# Side chains at a nanobody interface with a thioredoxin-like protein

The target is a thioredoxin-like fold domain-containing protein from the archaeal family Thermoproteaceae; the sequence may represent just one domain.

Target: MDIEVFVHPTCSTCHALLQRLHRWGLMDKVRIIDTSRDPYMAIERGVRSVPSIFINGELMFAGIIDFNELHAILTGSNKPSQSVEEDELIQAFLRGVLDSVATALWLYVNEDCSALLRDEKTLKAMMGIGDEELRRFIKSAAKMDCSALVSRNEESFLRVIATNFTREVYWVLGAMKWENVGRLYTRESLAHWMIVRSALGRVGLRPHRLSEPVFSSKVAKVQDYLGRNFDELMSKVIKEQEEIAKDWPKLV

Starting nanobody: QVQLVESGGGSVQPGESLRLSCQASGRTFLISAIAWYRQAPGKQRELVARIDNRRYIYYGDSAWGRFTISRDNTRNTVYLQMTSLNVEDTAVYYCNGETSLPAAYLDEDDYWGRGTQVTVSS

Co-folded model of the target and the binder:
Amino acid sequence: MDIEVFVHPTCSTCHALLQRLHRWGLMDKVRIIDTSRDPYMAIERGVRSVPSIFINGELMFAGIIDFNELHAILTGSNKPSQSVEEDELIQAFLRGVLDSVATALWLYVNEDCSALLRDEKTLKAMMGIGDEELRRFIKSAAKMDCSALVSRNEESFLRVIATNFTREVYWVLGAMKWENVGRLYTRESLAHWMIVRSALGRVGLRPHRLSEPVFSSKVAKVQDYLGRNFDELMSKVIKEQEEIAKDWPKLV
Amino acid sequence: QVQLVESGGGSVQPGESLRLSCQASGRTFLISAIAWYRQAPGKQRELVARIDNRRYIYYGDSAWGRFTISRDNTRNTVYLQMTSLNVEDTAVYYCNGETSLPAAYLDEDDYWGRGTQVTVSS
């Protein structure tokens, strides 16, 4: 089995993937391609994001990695399929939403679960469930109070949003303190960032005006959370990037 | 945050059995797989057994045929039943919780227990 893993030294998901392969004792099962050193190999293979994993020349994972499926493929693990409990379905949905800043932001801002429930293929993939479990979830979720789900989990949404905002600031501006970021990223700029980041380009864009009371309130909550947490989050982002730089020569 | 607490370690004679427990608490929805690792003196930490949230199970070579991993979702607990223990199984055993969101929270991509000592001596 020929397994190729395309990575980049700024990519935290790539670092987590490589560390996990190492802990599993499976590094010898894969060939690592560092796209910062071999950009033309990535271009030739059509690699558009990292990490990307090819198995026998076929692209199997791109960006978000299903680590359980990857481990099963690499080890040939096999077990009987078991049904997922109803409580676990809601938690799997929440996990899937929070796994992507775009999806988390979109749901946080729009509080519209019906749009997510209509994309059954994506929902199934992000929840990691089968067709019968998906059918059961969609039926029960049609009656779900989406606004209540978001409000009960607001801290988790805010943390995902703030963490990714902080990471993006670090990538572009380096280490910054909130007092300086607040002058560069006005309330209006933050609102713009939230709308744009909630979409994949124009796909899925749902515009909101800052004059809308609900959206204005969400922007204020994100801004307030950043004010309380940005400097701590930045310290963690700096540590994250330093750990990647330290580990990279040993893993790649 | 997630906390993992191991229990069930101890000293036994060759051929005896032990059952290790790993109880998870906190934001356990972040955990997509739980694994047992072990580290003997002077050796690298090695994967012993792994069970994921789809209930796929993997056993390392050292565990195959002798150890059984299982999960009780109502107690958020994963067990490692170890049988036919020998001196080579003497190690600190660690519970590990893998997350599906390693970069999203800037938390550790894995969570670790403090470990529990298993000693097999005649």

The site is mostly helical, spanning target residues S12 to W24, the area around N68, and the helices bearing T163 and K236. Numbering runs sequentially along each chain, without an antibody scheme. Every structure and outcome here is a computed prediction, untested by experiment.

Each candidate is made from, and compared with, the incumbent, the best design so far. Swapped residues belong to the binder, and the partners they touch belong to the target.

## The CDR2 flank

Problem: Binder Y58 rests against target H71 and T75. Would you expect Y to H at position 58 to loosen the modelled hold?

Solution: Yes, it is predicted to loosen, so the starting design stays. Histidine touches the same two residues, but contacts elsewhere disappear, including binder L47 with target W24. The local contacts do not explain the decline.

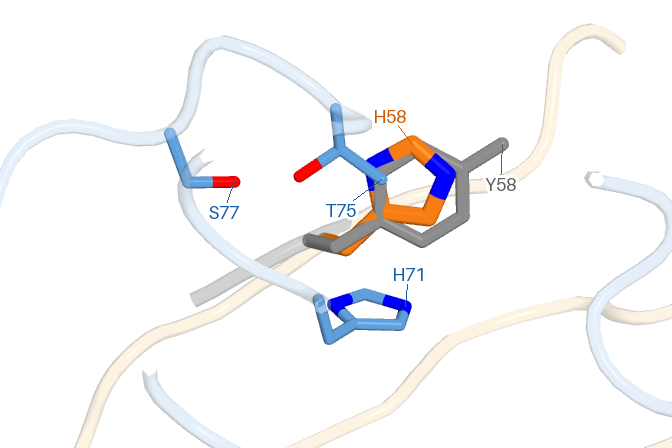
Y to H at position 58 near target H71 and T75, with the old side chain gray, the new one orange and target residues blue. In every panel, a dashed line is a polar contact in that particular model; a bond that most other predictions lack is treated as absent in the text.

Problem: Binder R54 forms salt bridges with target D66 and E69. Is R to S at position 54 predicted to be better, worse or a tie?

Solution: A tie, and the incumbent stays. Serine only grazes target Q82. The lost bridges seem dispensable, perhaps because water competes for exposed charges.

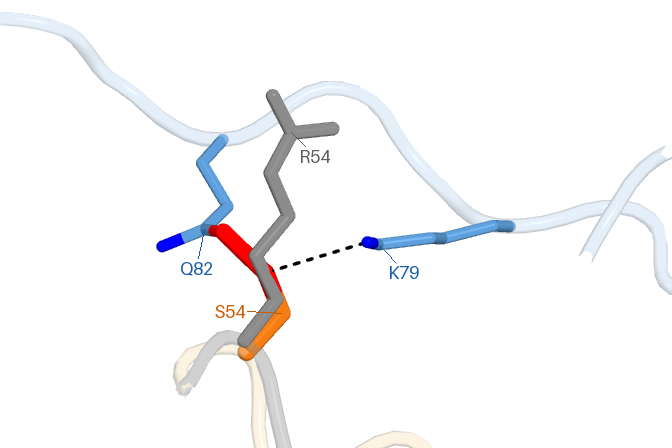
R to S at position 54 near target K79 and Q82, with the old binder laid onto the new pose.

## CDR3 and CDR1

Problem: Binder D109 touches target A16, bridges to R23 and hydrogen-bonds through its backbone to R20. Does D to Y at position 109 improve predicted binding?

Solution: Yes, predicted binding goes up, and this candidate becomes the incumbent. Tyrosine keeps the R20 bond, lies against target S12, H15, A16 and Q19, and hydrogen-bonds to H15 and the S12 backbone. A broad ring with a polar tip probably offers this helix more than the salt bridge did.

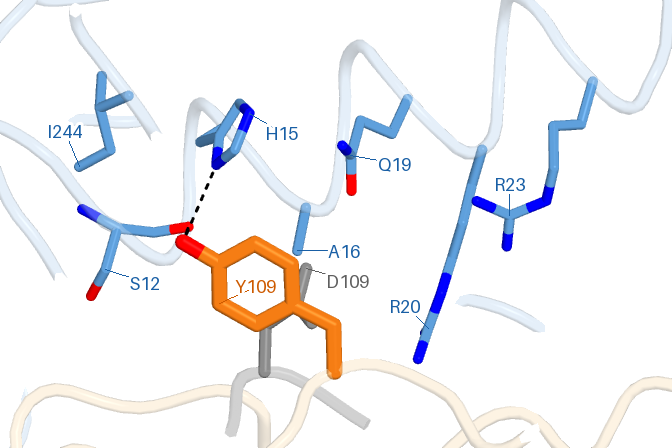
D to Y at position 109 among target S12, H15, A16, Q19, R20 and R23.

Problem: In CDR1, the backbone of binder S32 hydrogen-bonds to target N68. Does S to F at position 32 favour or disfavour modelled binding?

Solution: It strongly disfavours it in the prediction, and is dropped. Phenylalanine meets target R95, and the N68 bond is gone. The bulky ring may push the loop out of bonding position.

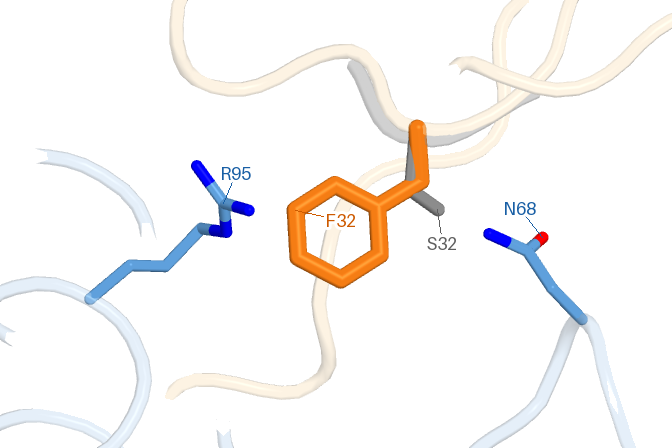
S to F at position 32 near target N68 and R95, with the old binder laid onto the new pose.

Problem: In the incumbent, binder L101 touches target R95, while P102 touches A16 and F67. Is predicted binding preserved, improved or reduced by L to Y at position 101 together with P to N at position 102?

Solution: Improved, and both swaps carry forward. Y101 sits against target S12, T13 and A16 and hydrogen-bonds to S12, while N102 has no lasting partner. Binder A104 gains a backbone bond to target T163. The loop may seat better, but this candidate cannot divide the credit.

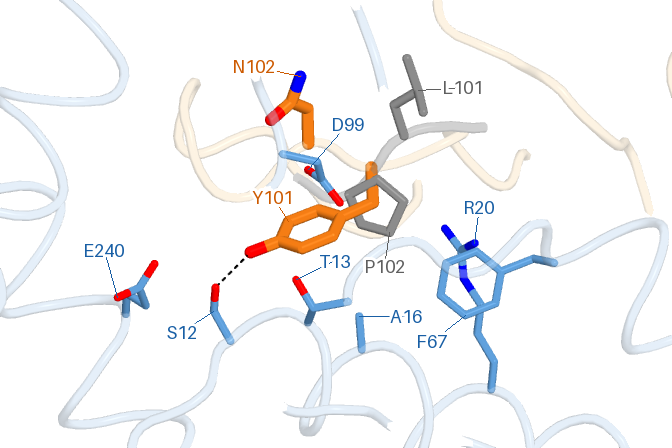
L to Y at position 101 and P to N at position 102, near target S12, T13, A16 and F67.

## CDR3 and the contacts around N68

Problem: Binder D52 touches target N68; Y105 hydrogen-bonds to S156 and leans on R159. Would you expect D to Q at position 52, plus Y to Q at position 105, to loosen the modelled hold?

Solution: Yes, it is predicted to loosen greatly, and neither swap is kept. Q52 still touches N68, but Q105 finds no stable contact. Bonds from binder N53 to target N68 and binder A104 to target T163 also vanish. Losing the ring is a plausible cause, though either swap could be responsible.

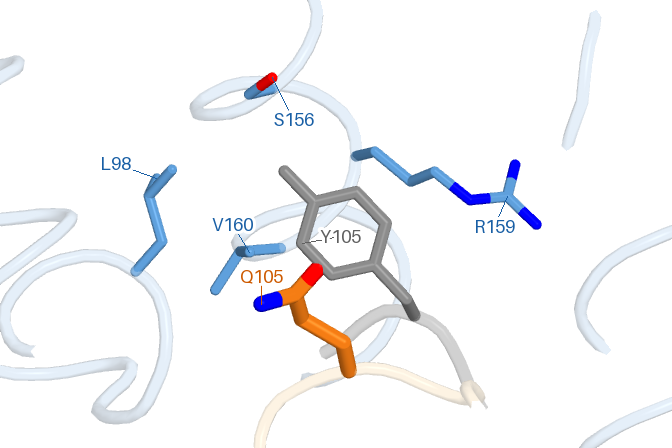
Y to Q at position 105 near target S156, R159 and V160.

Problem: Binder L106 nestles against target T163, K236 and V237. How would you tag the prediction for L to P at position 106: better, worse or tie?

Solution: Much worse, so leucine stays. Proline retains those partners and adds target E240, but the pose moves, and binder A104 and Y109 lose hydrogen bonds. Its constrained backbone probably reshapes CDR3.

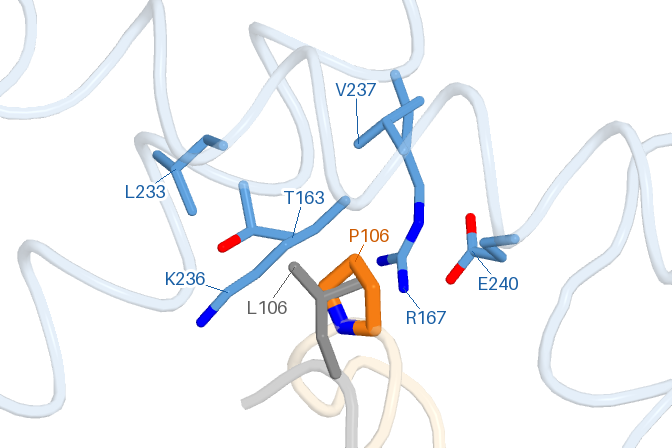
L to P at position 106 among target T163, K236, V237 and E240.

Problem: Binder Y101 covers target S12, T13 and A16 and hydrogen-bonds to S12. Does Y to S at position 101 improve predicted binding?

Solution: No, it is predicted to bind worse, and the incumbent stands. The pose shifts, and serine touches target F67 instead. It keeps a hydroxyl but probably lacks the reach to replace tyrosine.

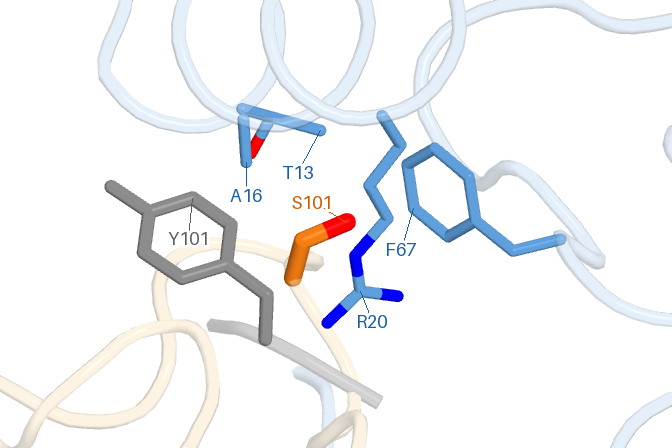
Y to S at position 101 near target T13, A16 and F67, with the old binder laid onto the new pose.

Problem: Binder R50 hydrogen-bonds to target N68 and lies against H71. Does R to Q at position 50 favour or disfavour modelled binding?

Solution: It heavily disfavours it in the prediction, so arginine remains. No reliable pose emerges, leaving no new contacts to interpret. Arginine's length and hydrogen-bond donors may anchor this region in a way the shorter, neutral glutamine cannot.

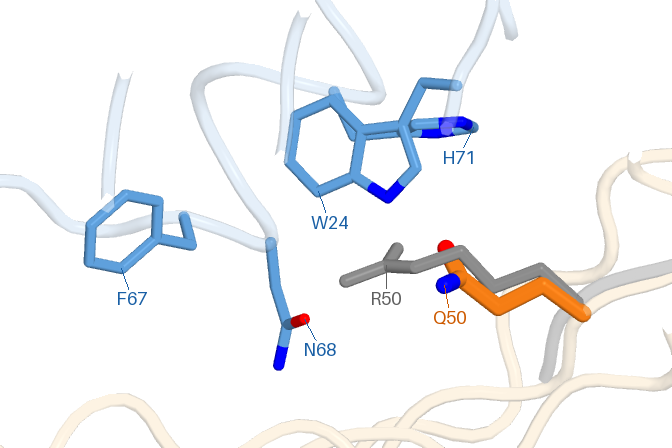
R to Q at position 50 near target W24, N68 and H71, with the variant laid onto the earlier design's pose.

Problem: Binder Y58 still rests on target H71 and T75. Is predicted binding preserved, improved or reduced by Y to P at position 58?

Solution: Improved, giving a new incumbent. Proline makes no persistent target contact, but binder R50 gains contact with target W24, and binder D52 and R54 gain interactions with target N68. Other CDR2 contacts are lost. Since histidine did worse, merely removing tyrosine seems insufficient; proline may reposition the loop.

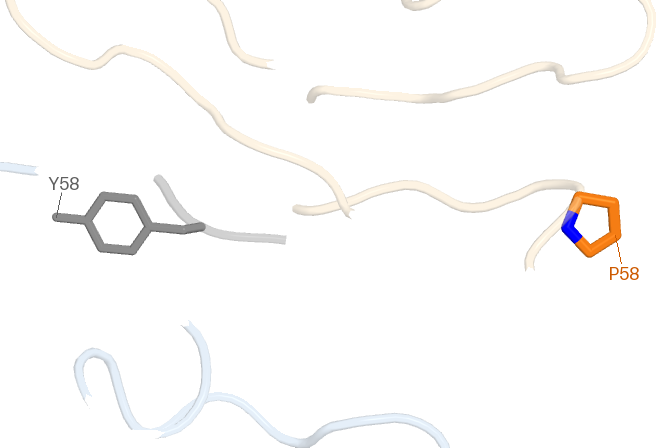
Y to P at position 58, with the old binder laid onto the new pose and no target residue close enough to draw.

## The CDR1 edge

Problem: Binder S32 bonds to target N68 through its backbone, while I34 has no regular target contact. Would you expect S to D at position 32, with I to M at position 34, to loosen the modelled hold?

Solution: No, the predicted hold is about unchanged, and the incumbent stays. D32 keeps the backbone bond, which needs no particular side-chain group, and M34 remains uninvolved.

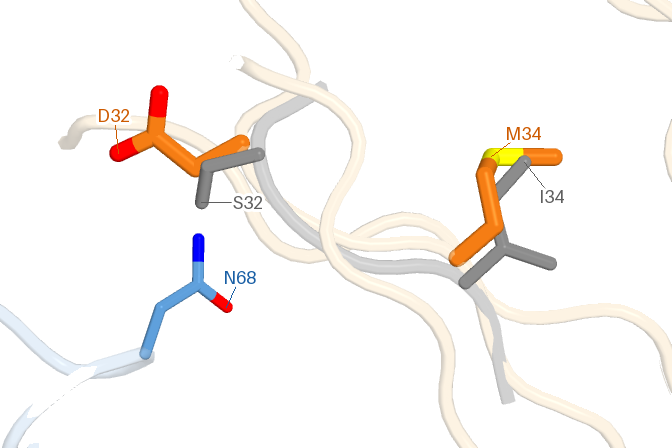
S to D at position 32 and I to M at position 34, with target N68.

Problem: Starting again from S32 and its bond to target N68, is S to D at position 32 alone predicted to be better, worse or a tie?

Solution: A tie, so serine stays. The bond survives, and the methionine apparently made little difference. Compared with phenylalanine, this suggests that size matters more than charge here.

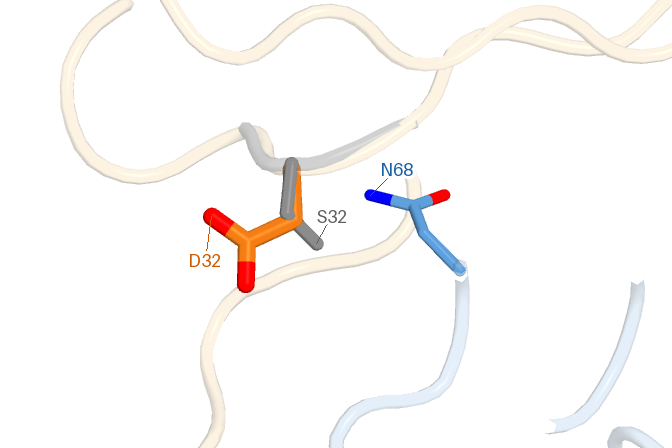
S to D at position 32 beside target N68.

## CDR3 beside S12 and T13

Problem: Binder Y101 now touches target S12 and T13, hydrogen-bonding to S12. Does Y to L at position 101 improve predicted binding?

Solution: No, predicted binding falls, and tyrosine stays. Leucine touches target T13, A16, R20 and F67 but cannot supply the S12 bond. Because N102 is retained, this reversal shows tyrosine contributing in its own right.

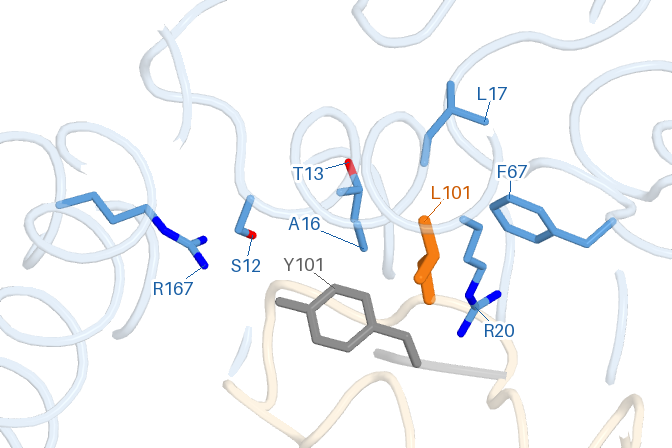
Y to L at position 101 among target S12, T13, A16, R20 and F67.

Problem: Given binder Y101's contacts with target S12 and T13, does Y to N at position 101 favour or disfavour modelled binding?

Solution: It is predicted to disfavour it, and is discarded. Asparagine hydrogen-bonds to T13 but loses the ring's packing. Serine, leucine and asparagine all fall short, suggesting that this spot rewards reach, packing and a polar tip together.

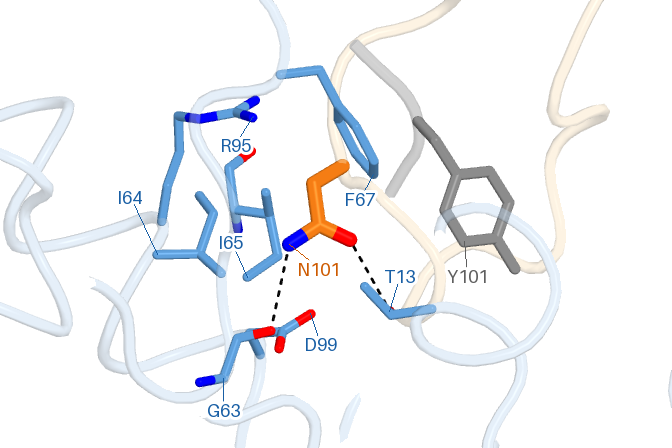
Y to N at position 101 near target T13 and F67.

## What the target asks of a binder

The best design carries Y to P at position 58, L to Y at position 101, P to N at position 102 and D to Y at position 109. It is predicted to bind far better than the start, with a confidently modelled interface.

Final nanobody: QVQLVESGGGSVQPGESLRLSCQASGRTFLISAIAWYRQAPGKQRELVARIDNRRYIPYGDSAWGRFTISRDNTRNTVYLQMTSLNVEDTAVYYCNGETSYNAAYLDEYDYWGRGTQVTVSS

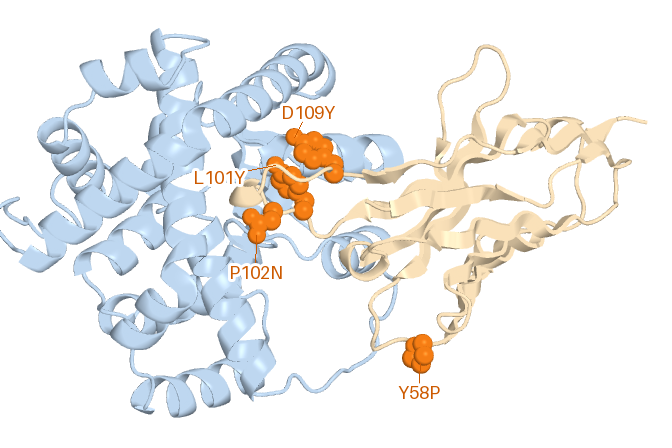
The final complex, with the target pale blue, the binder pale orange and side chains differing from the start as orange spheres.

The predictions favour tyrosines at binder positions 101 and 109, packing and hydrogen-bonding along the target's S12 to R20 stretch. They favour arginine at 50 against target W24, N68 and H71, and leucine at 106 against target T163 and K236. Binder D52 and Y105 are best retained, though they were only changed together. Proline is preferred at 58, probably for loop shape, whereas N102's own contribution is unresolved.

Binder position 54 tolerates losing its charge, and 32 accepts serine or aspartate. The predictions argue against a bulky ring at 32, glutamine at 50, histidine at 58, smaller side chains at 101 and proline at 106.